User: What surface of CutA, a cation tolerance protein from an unclassified Candidatus Omnitrophota bacterium, does this antibody Fv cover?
Target: MQGVVVLTTAPDLKSANAIAKSLVTQKLAACVSVRSGFVSTYSWKGKIEKSNETVLLIKTLKKKFQGVKKAIRAMHPYELPEIIALPMVEVSKEYLSWMAEAVG
Starting Fv: VH: QVQLQESGPGLVKPSETLSLTCTVSGYSIKKRFIFGWIRQPPGKGLEWIGSIFNNYYTYYNPSLKTRVTISVDTSKNQFSLKLSSVTAADTAVYYCARERMPKTIVGGKANGGLDIWGQGTMVTVSS VL: QSALTQPPSASGSPGQSVTISCTGTSSDIESGDYVSWYQQHPGKAPKLMIYENDERPSGVPDRFSGSKSGNTASLTVSGLQAEDEADYYCSSTEKIMKFVFGGGTKLTVL

Modelled complex:
């Protein structure tokens, strides 16, 4: 049983909170932490662009990733949102057990 | 081909609620969609009223936020506008429109142009 | 209250070029927003002419072009034709789903 943190971004708190609530309600995530105030810098059409973003940290099990990805894509206002899974290389036994119970 | 058509009463009495429906054809709104309502008083410019992404969330023009509700009925392939407590200042042509789905890989830039418009419906607020 | 300023009118002769400006405050144009342009003939719905500052939808002639520099966007119509006589609106979109329109420019073809 392996835990993951799935990262995605949203344009604002309203969209991020809607995605977070959906993931927890569907038992696709045990916990979703949301933080606004991130600035992304990237290249777009040959120019360096900046954007303010809200980051979602989605704590769940690896086996839930495909469901999480599908739910995010359904609710995300962007056509190609970033969705990245990071493995929990170390996690306390009690927290992992809680996550497993929360996503059933 | 996607088409939008506004419908509703052309005359509304002051202090009542303006209620309009936009019927979508050629596309199922069970799929991802971003739609908006825009109005234009006679002889004046365009004013954005609000937008909806499916039935997940809405954004409203701050000047109208306390009086406006946008909702969707996927079973009828329709979305709607309600504007409460109308006055003569709400007399306008009302348009529904589709926003282009924003595309981004990084950074969240959006290209939210309104690429499909209904024909518009005139609503007059008068006693 | 629109934060986007357009000239109320513009004019040109057939075959000439006309540029319509759209100026916002730094928070409306330079805050990561992009600009779209709409053409509206009398009694008709607006039509999207330019999105993402300089992109044309399919079916829009290449004589319509857009650009953005600082807090000013521009729509250029080259090779003016009689059917280009219309009202033109700019709009900025803060990320998604939130629109601000300019006041509009009436383009007259002389």
């Amino acid at each position: 049983m392996q835990g993951v943190v799935v990262l995605t971004t949203a344009p604002d708190l309203k969209s991020a909170n809607a995605i977070a609530k959906s993931l927890v309600t569907q038992k696709l995530a045990a916990c979703v932490s949301v933080r606004s105030g991130f600035v992304s810098t990237y290249s777009w059409k040959g120019k360096i662009e900046k954007s303010n973003e809200t980051v979602l940290l989605i704590k769940t099990l690896k086996k839930k990733f495909q469901g999480v990805k599908k739910a995010i894509r359904a609710m995300h206002p962007y056509e190609l949102p970033e969705i990245i899974a990071l493995p929990m290389v170390e996690v306390s036994k009690e927290y992992l057990s809680w996550m497993a119970e929360a996503v059933g | 081909q996607v088409q939008l058509q506004e419908s509703g009463p052309g005359l509304v009495k002051p202090s009542e609620t303006l209620s309009l429906t936009c019927t979508v054809s050629g596309y199922s709104i069970k799929k991802r969609f971003i739609f908006g309502w825009i109005r234009q008083p006679p002889g004046k410019g365009l004013e954005w009223i609000g937008s909806i992404f499916n039935n997940y969330y809405t954004y409203y023009n701050p000047s109208l936020k306390t009086r406006v509700t946008i909702s969707v009925d996927t079973s009828k392939n329709q979305f709607s506008l309600k504007l409460s407590s109308v006055t003569a200042a709400d007399t306008a042509v009302y348009y529904c429109a589709r926003e282009r789905m924003p595309k981004t890989i990084v950074g969240g830039k959006a290209n939210g142009g309104l690429d499909i418009w209904g024909q518009g419906t005139m609503v007059t607020v008068s006693s | 209250q629109s934060a986007l300023t357009q000239p109320p009118s513009a004019s040109g002769s057939p075959g000439q070029s006309v540029t319509i400006s759209c100026t916002g405050t730094s928070s409306d144009i330079e805050s990561g927003d992009y600009v779209s342009w709409y053409q509206q003939h009398p009694g008709k719905a607006p039509k999207l002419m330019i999105y993402e500052n300089d992109e044309r939808p399919s079916g829009v002639p290449d004589r319509f072009s857009g650009s953005k520099s600082g807090n000013t966007a521009s729509l250029t119509v080259s090779g003016l034709q009689a059917e280009d006589e219309a009202d033109y609106y700019c709009s900025s979109t803060e990320k998604i789903m939130k629109f601000v329109f300019g006041g509009g420019t009436k383009l007259t073809v002389l």

Reply: It covers the target's stretch from R73 to L80, a patch from P11 to A18, and the strands and loop from Y42 to N52. Numbering runs sequentially along each chain. All structures and effects here are computed predictions, plausible but untested.

User: What does heavy-chain Y57->I do in the first round?

Reply: This CDR-H2 tyrosine rests against target K14, S15 and A18 and hydrogen-bonds to the M75 backbone. Predicted affinity is lower with isoleucine. The model cannot place the variant reliably, probably because it lacks the ring's reach and hydroxyl.

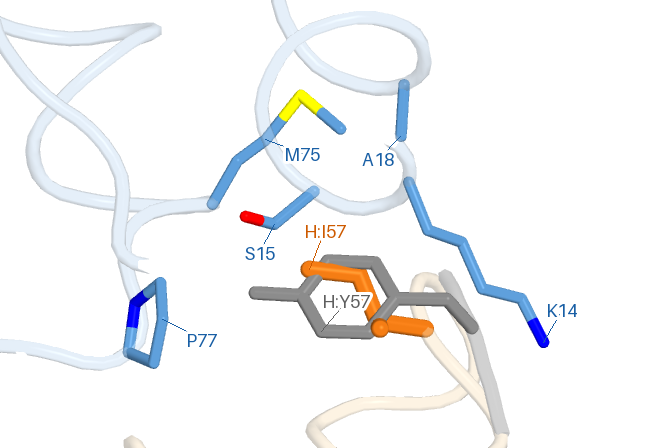
Heavy-chain Y57->I near target K14, S15, A18 and M75, with the old side chain gray, the new orange and the target blue. In every panel, a dashed line is a polar contact in that particular model; only those that persist from model to model count as bonds in the text.

User: And nearby heavy-chain Y59->K?

Reply: The tyrosine hydrogen-bonds to target D12 and lies against D12 and K14. The replacement is expected to reduce affinity sharply, and the binding geometry becomes uncertain. Lysine might pair with D12, but it loses the flat ring and may repel K14.

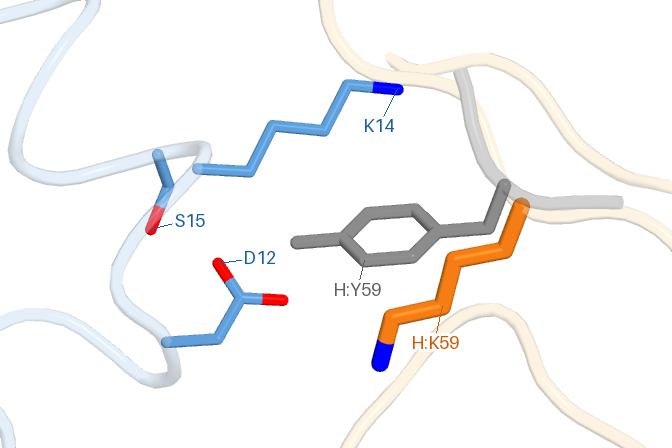
Heavy-chain Y59->K with target D12, K14 and S15.

User: What about heavy-chain I105->M / light-chain I96->L?

Reply: I105 in CDR-H3 touches target L80, and I96 in CDR-L3 touches P11 and P77. Predicted affinity is essentially unchanged, so the starting design remains the current lead. Methionine keeps L80, while leucine meets P77 and Y78, apparently trading one hydrophobic contact for another.

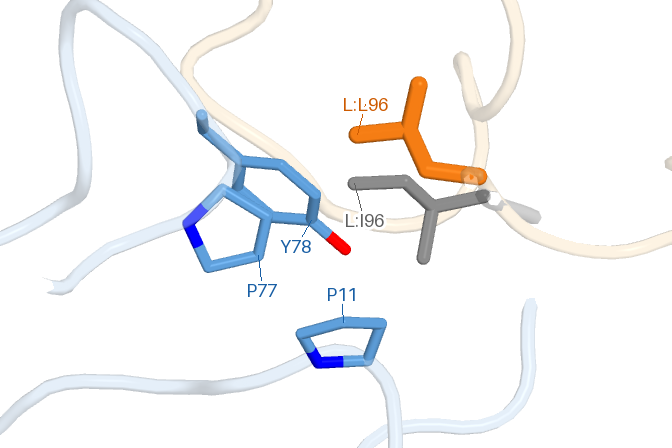
Light-chain I96->L with target P11, P77 and Y78.

User: How does heavy-chain R32->S / P102->E / G108->L fare?

Reply: R32 in CDR-H1 hydrogen-bonds to the backbone of target R73, H76 and Y78. In CDR-H3, the backbones of P102 and G108 bond to E79 and Y78. Predicted affinity is far lower, and no dependable pose emerges. Serine is probably too short, glutamate may repel E79 and leucine may crowd the loop, but their effects cannot be separated.

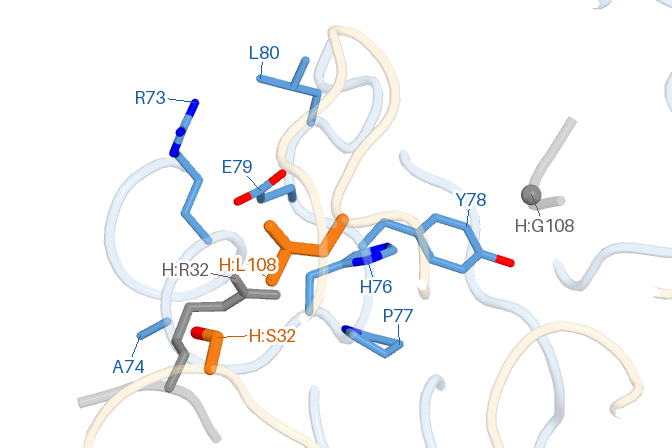
Heavy-chain R32->S / G108->L laid onto the earlier pose, with target R73, H76, Y78 and E79.

User: And heavy-chain R32->G / F53->L / T104->P?

Reply: Besides R32's backbone bonds, this involves F53 in CDR-H2, against target M75, H76 and P77, and T104 in CDR-H3, against Y78. The combination is expected to reduce affinity greatly. The new contacts are unresolved, and any of the replacements could contribute.

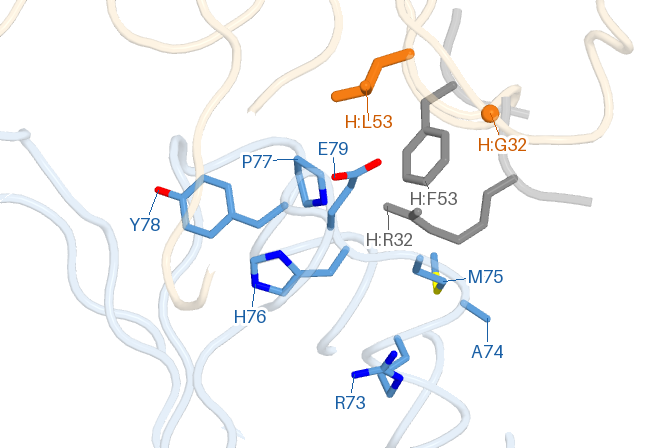
Heavy-chain R32->G / F53->L with target R73, M75, H76, P77 and Y78.

User: What does heavy-chain R32->G do alone?

Reply: It removes the side chain that reaches the backbone of target R73, H76 and Y78. Predicted affinity is lower, though less drastically than in the previous round. The pose is again uncertain. Arginine probably anchors the Fv by donating hydrogen bonds to carbonyls where the target's helix ends.

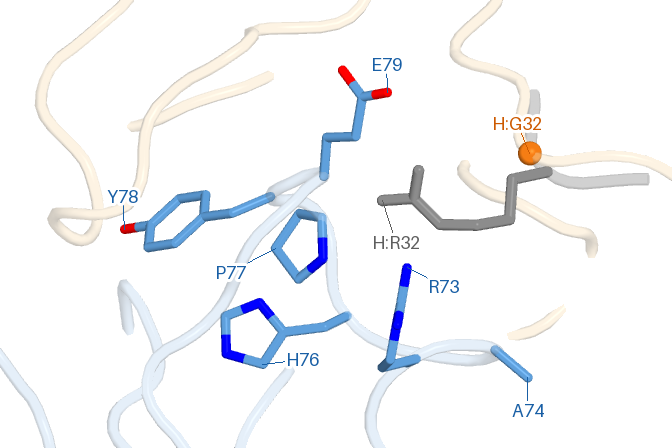
Heavy-chain R32->G with target R73, H76 and Y78.

User: What about heavy-chain R32->N / F53->L / light-chain I96->V?

Reply: All three original residues meet the target's R73 to Y78 stretch, with I96 also touching P11. This set is expected to reduce affinity, and it yields no trustworthy placement. Asparagine can donate hydrogen bonds but lacks arginine's length and charge, making it a plausible cause, though not an isolated one.

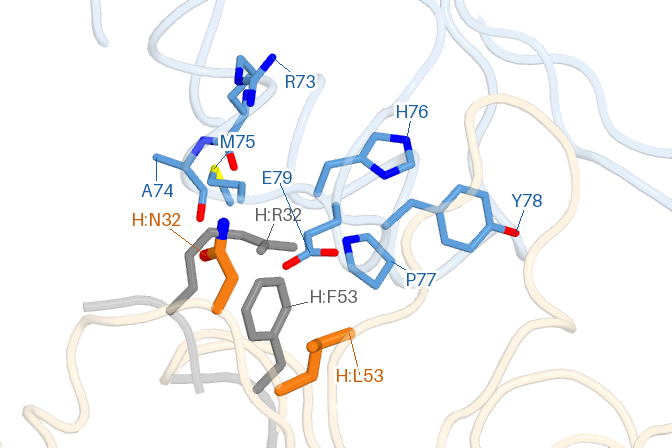
Heavy-chain R32->N / F53->L laid onto the earlier pose, with target R73, M75, H76, P77 and Y78.

User: And heavy-chain Y57->H / T58->W / G107->R?

Reply: Y57 spans target K14, S15, A18 and M75, while the backbones of T58 and G107 hydrogen-bond to K14 and S51. Predicted affinity is much lower, with the complex poorly defined. Histidine may not reach M75, and the two bulky newcomers may disturb close backbone approaches.

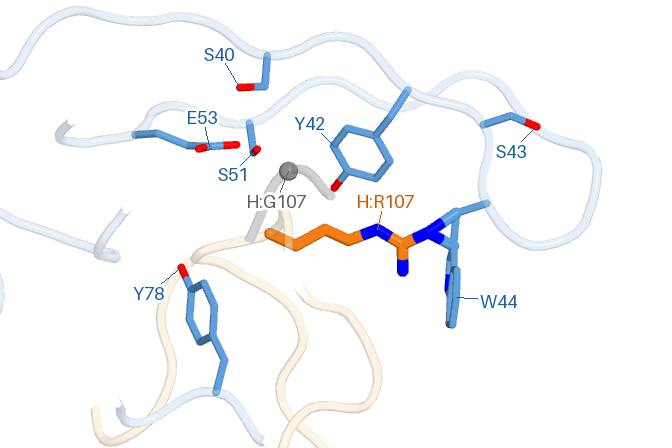
Heavy-chain G107->R with target Y42, S51, E53 and Y78.

User: What happens with light-chain G32->P / D54->E / I96->T?

Reply: G32 in CDR-L1 has no steady contact, D54 in CDR-L2 forms a salt bridge with target K45, and I96 touches P11 and P77. Expected affinity stays about level, and the current lead stands. Proline grazes K50, glutamate pairs with K47 instead, and threonine keeps P77. These positions seem fairly tolerant.

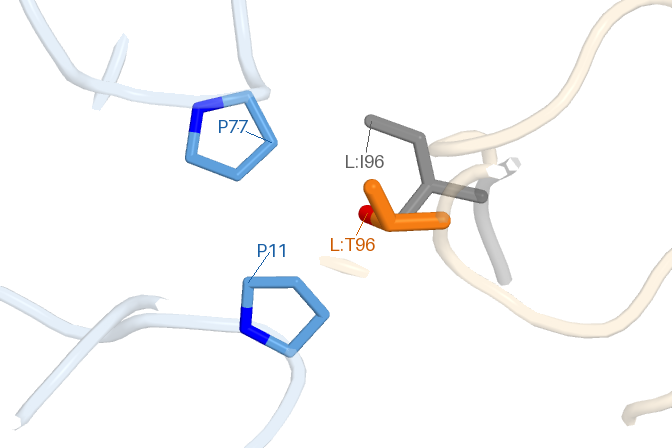
Light-chain I96->T with target P11 and P77.

User: How about heavy-chain T58->E / V106->H?

Reply: T58 bonds to target K14 through its backbone, and V106 in CDR-H3 rests on Y42. The pair is expected to enhance affinity and becomes the current lead. E58 keeps the backbone bond. H106 contacts Y42, E53 and E82 and hydrogen-bonds to E53. Nearby, heavy-chain I105 gains target W44, and G107 trades S51 for E53 and Y78. A polar ring plausibly suits this aromatic, acidic patch, though E58 may also contribute.

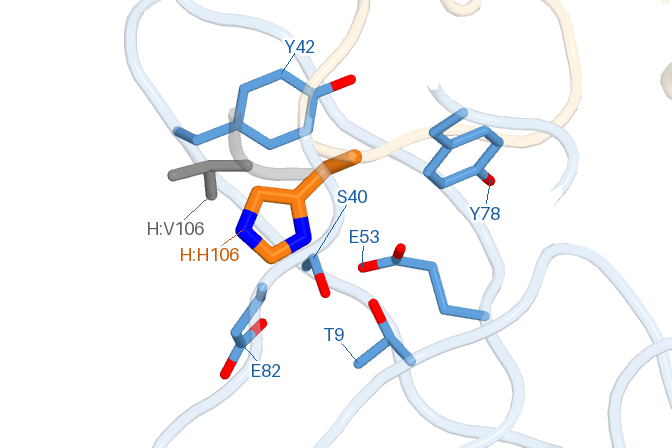
Heavy-chain V106->H with target Y42, E53 and E82.

User: From there, what does heavy-chain Y56->Q / Y59->T / light-chain E52->Q do?

Reply: Y56 leans on target M75, Y59 engages D12 and K14, and E52 forms a salt bridge with K45. Predicted affinity is far lower than for the current lead, and the model settles on no clear arrangement. Losing two rings and a charge could explain it, and Y59 already looks sensitive from its lysine variant.

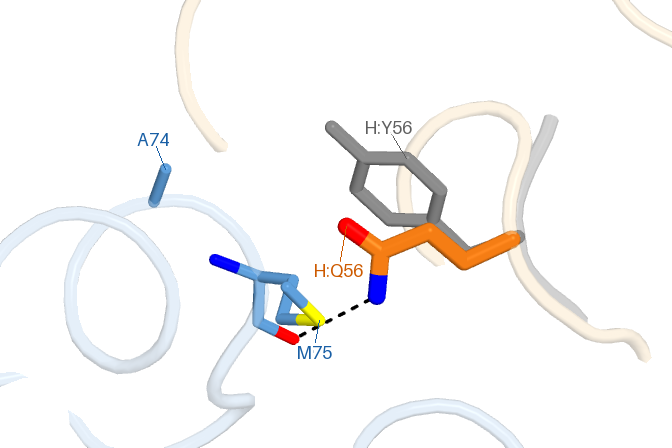
Heavy-chain Y56->Q with target A74 and M75.

User: And heavy-chain K103->R?

Reply: This CDR-H3 lysine only brushes target W44 and E79. Predicted affinity hardly moves, so the lysine stays. Arginine forms a salt bridge with E79, and heavy-chain K109 gains a hydrogen bond to the target's K50 backbone. The cost of shedding water may offset these additions.

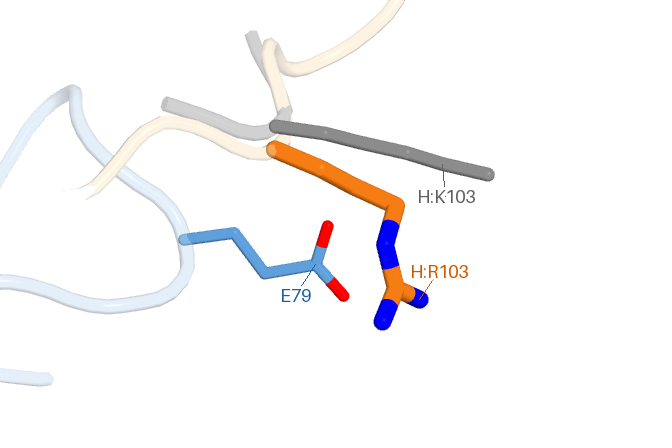
Heavy-chain K103->R with target E79.

User: What about heavy-chain I105->P?

Reply: In the current lead, the isoleucine sits against target W44 and L80. Predicted affinity is higher with proline, which is carried forward. It only skims W44, Y78 and L80 to E82, but its neighbors shift. Heavy-chain T104 moves from target Y78 to W44, P102 packs against Y78, I34 gains P77, and G107 loses its bond to E53. Proline may help by stiffening CDR-H3 in a suitable shape.

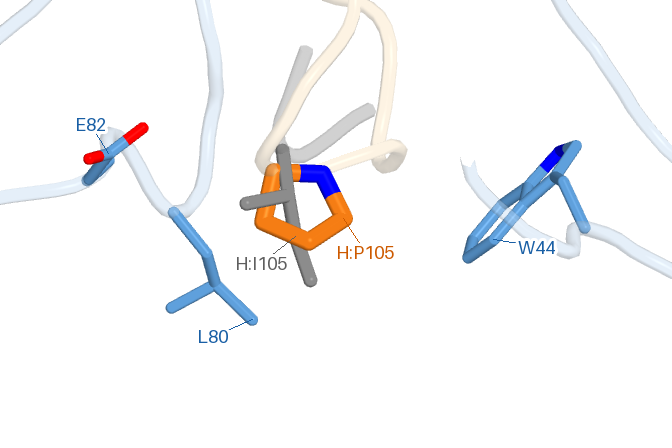
Heavy-chain I105->P with target W44, L80 and E82.

User: And heavy-chain K31->N / F53->L / light-chain I96->V?

Reply: K31 in CDR-H1 makes no lasting contact, F53 covers target M75 to P77, and I96 touches P11 and P77. Together the replacements are expected to enhance affinity, giving a new current lead. N31 still has no steady partner, L53 keeps M75 and P77, and V96 keeps both prolines. Heavy-chain R32 adds packing against target R73 and a bond to the E79 backbone. Smaller neighbors may let it settle closer, but no single replacement can be credited. The earlier losses involving L53 or V96 all also removed R32, which points toward the missing arginine, although the background differs.

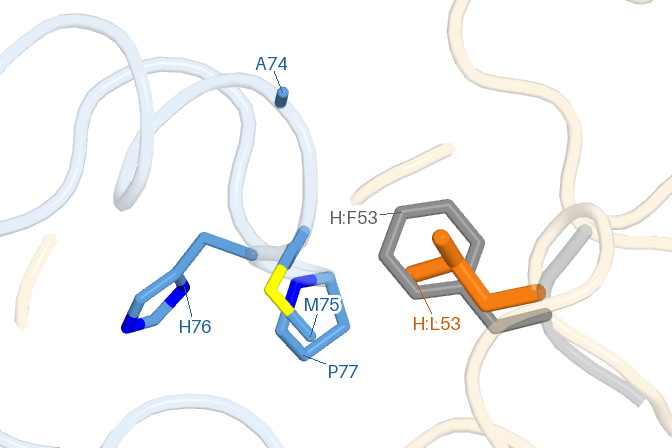
Heavy-chain F53->L with target A74, M75, H76 and P77.

User: Which design is best overall?

Reply: The current lead, whose predicted affinity is far higher than the starting design's. It carries heavy-chain K31->N / F53->L / T58->E / I105->P / V106->H and light-chain I96->V.
Final Fv: VH: QVQLQESGPGLVKPSETLSLTCTVSGYSIKNRFIFGWIRQPPGKGLEWIGSILNNYYEYYNPSLKTRVTISVDTSKNQFSLKLSSVTAADTAVYYCARERMPKTPHGGKANGGLDIWGQGTMVTVSS VL: QSALTQPPSASGSPGQSVTISCTGTSSDIESGDYVSWYQQHPGKAPKLMIYENDERPSGVPDRFSGSKSGNTASLTVSGLQAEDEADYYCSSTEKVMKFVFGGGTKLTVL

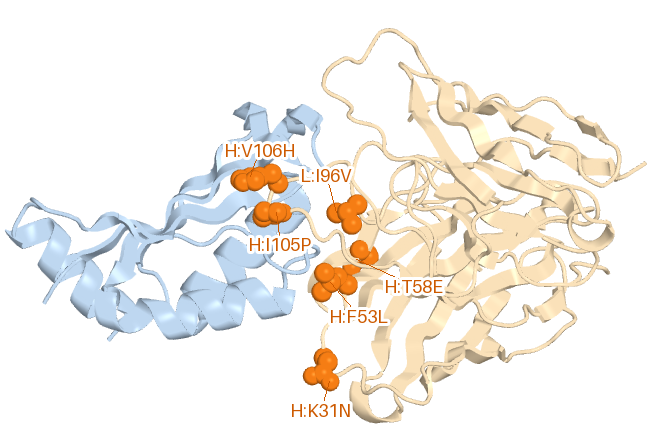
The final complex, with the target pale blue, the binder pale orange and the changed side chains as orange spheres.

User: What does this target want from a binder?

Reply: The predictions favor a long hydrogen-bond donor, heavy-chain R32, against the target backbone between R73 and E79. They also favor heavy-chain tyrosines at 57 and 59 over the target's D12 to A18 patch. Around target M75, P77 and P11, modest hydrophobic residues suffice at heavy-chain 53 and light-chain 96.

In CDR-H3, the favored design has proline at 105 and histidine at 106, the latter facing target Y42, E53 and E82. Acidic light-chain residues at 52, 54 and 55 complement target K45, though their individual value is unclear.

The predictions argue against shortening heavy-chain R32 or replacing Y57 and Y59 and, less certainly, against adding bulk at G107 or G108. An extra salt bridge to target E79 brings no evident gain.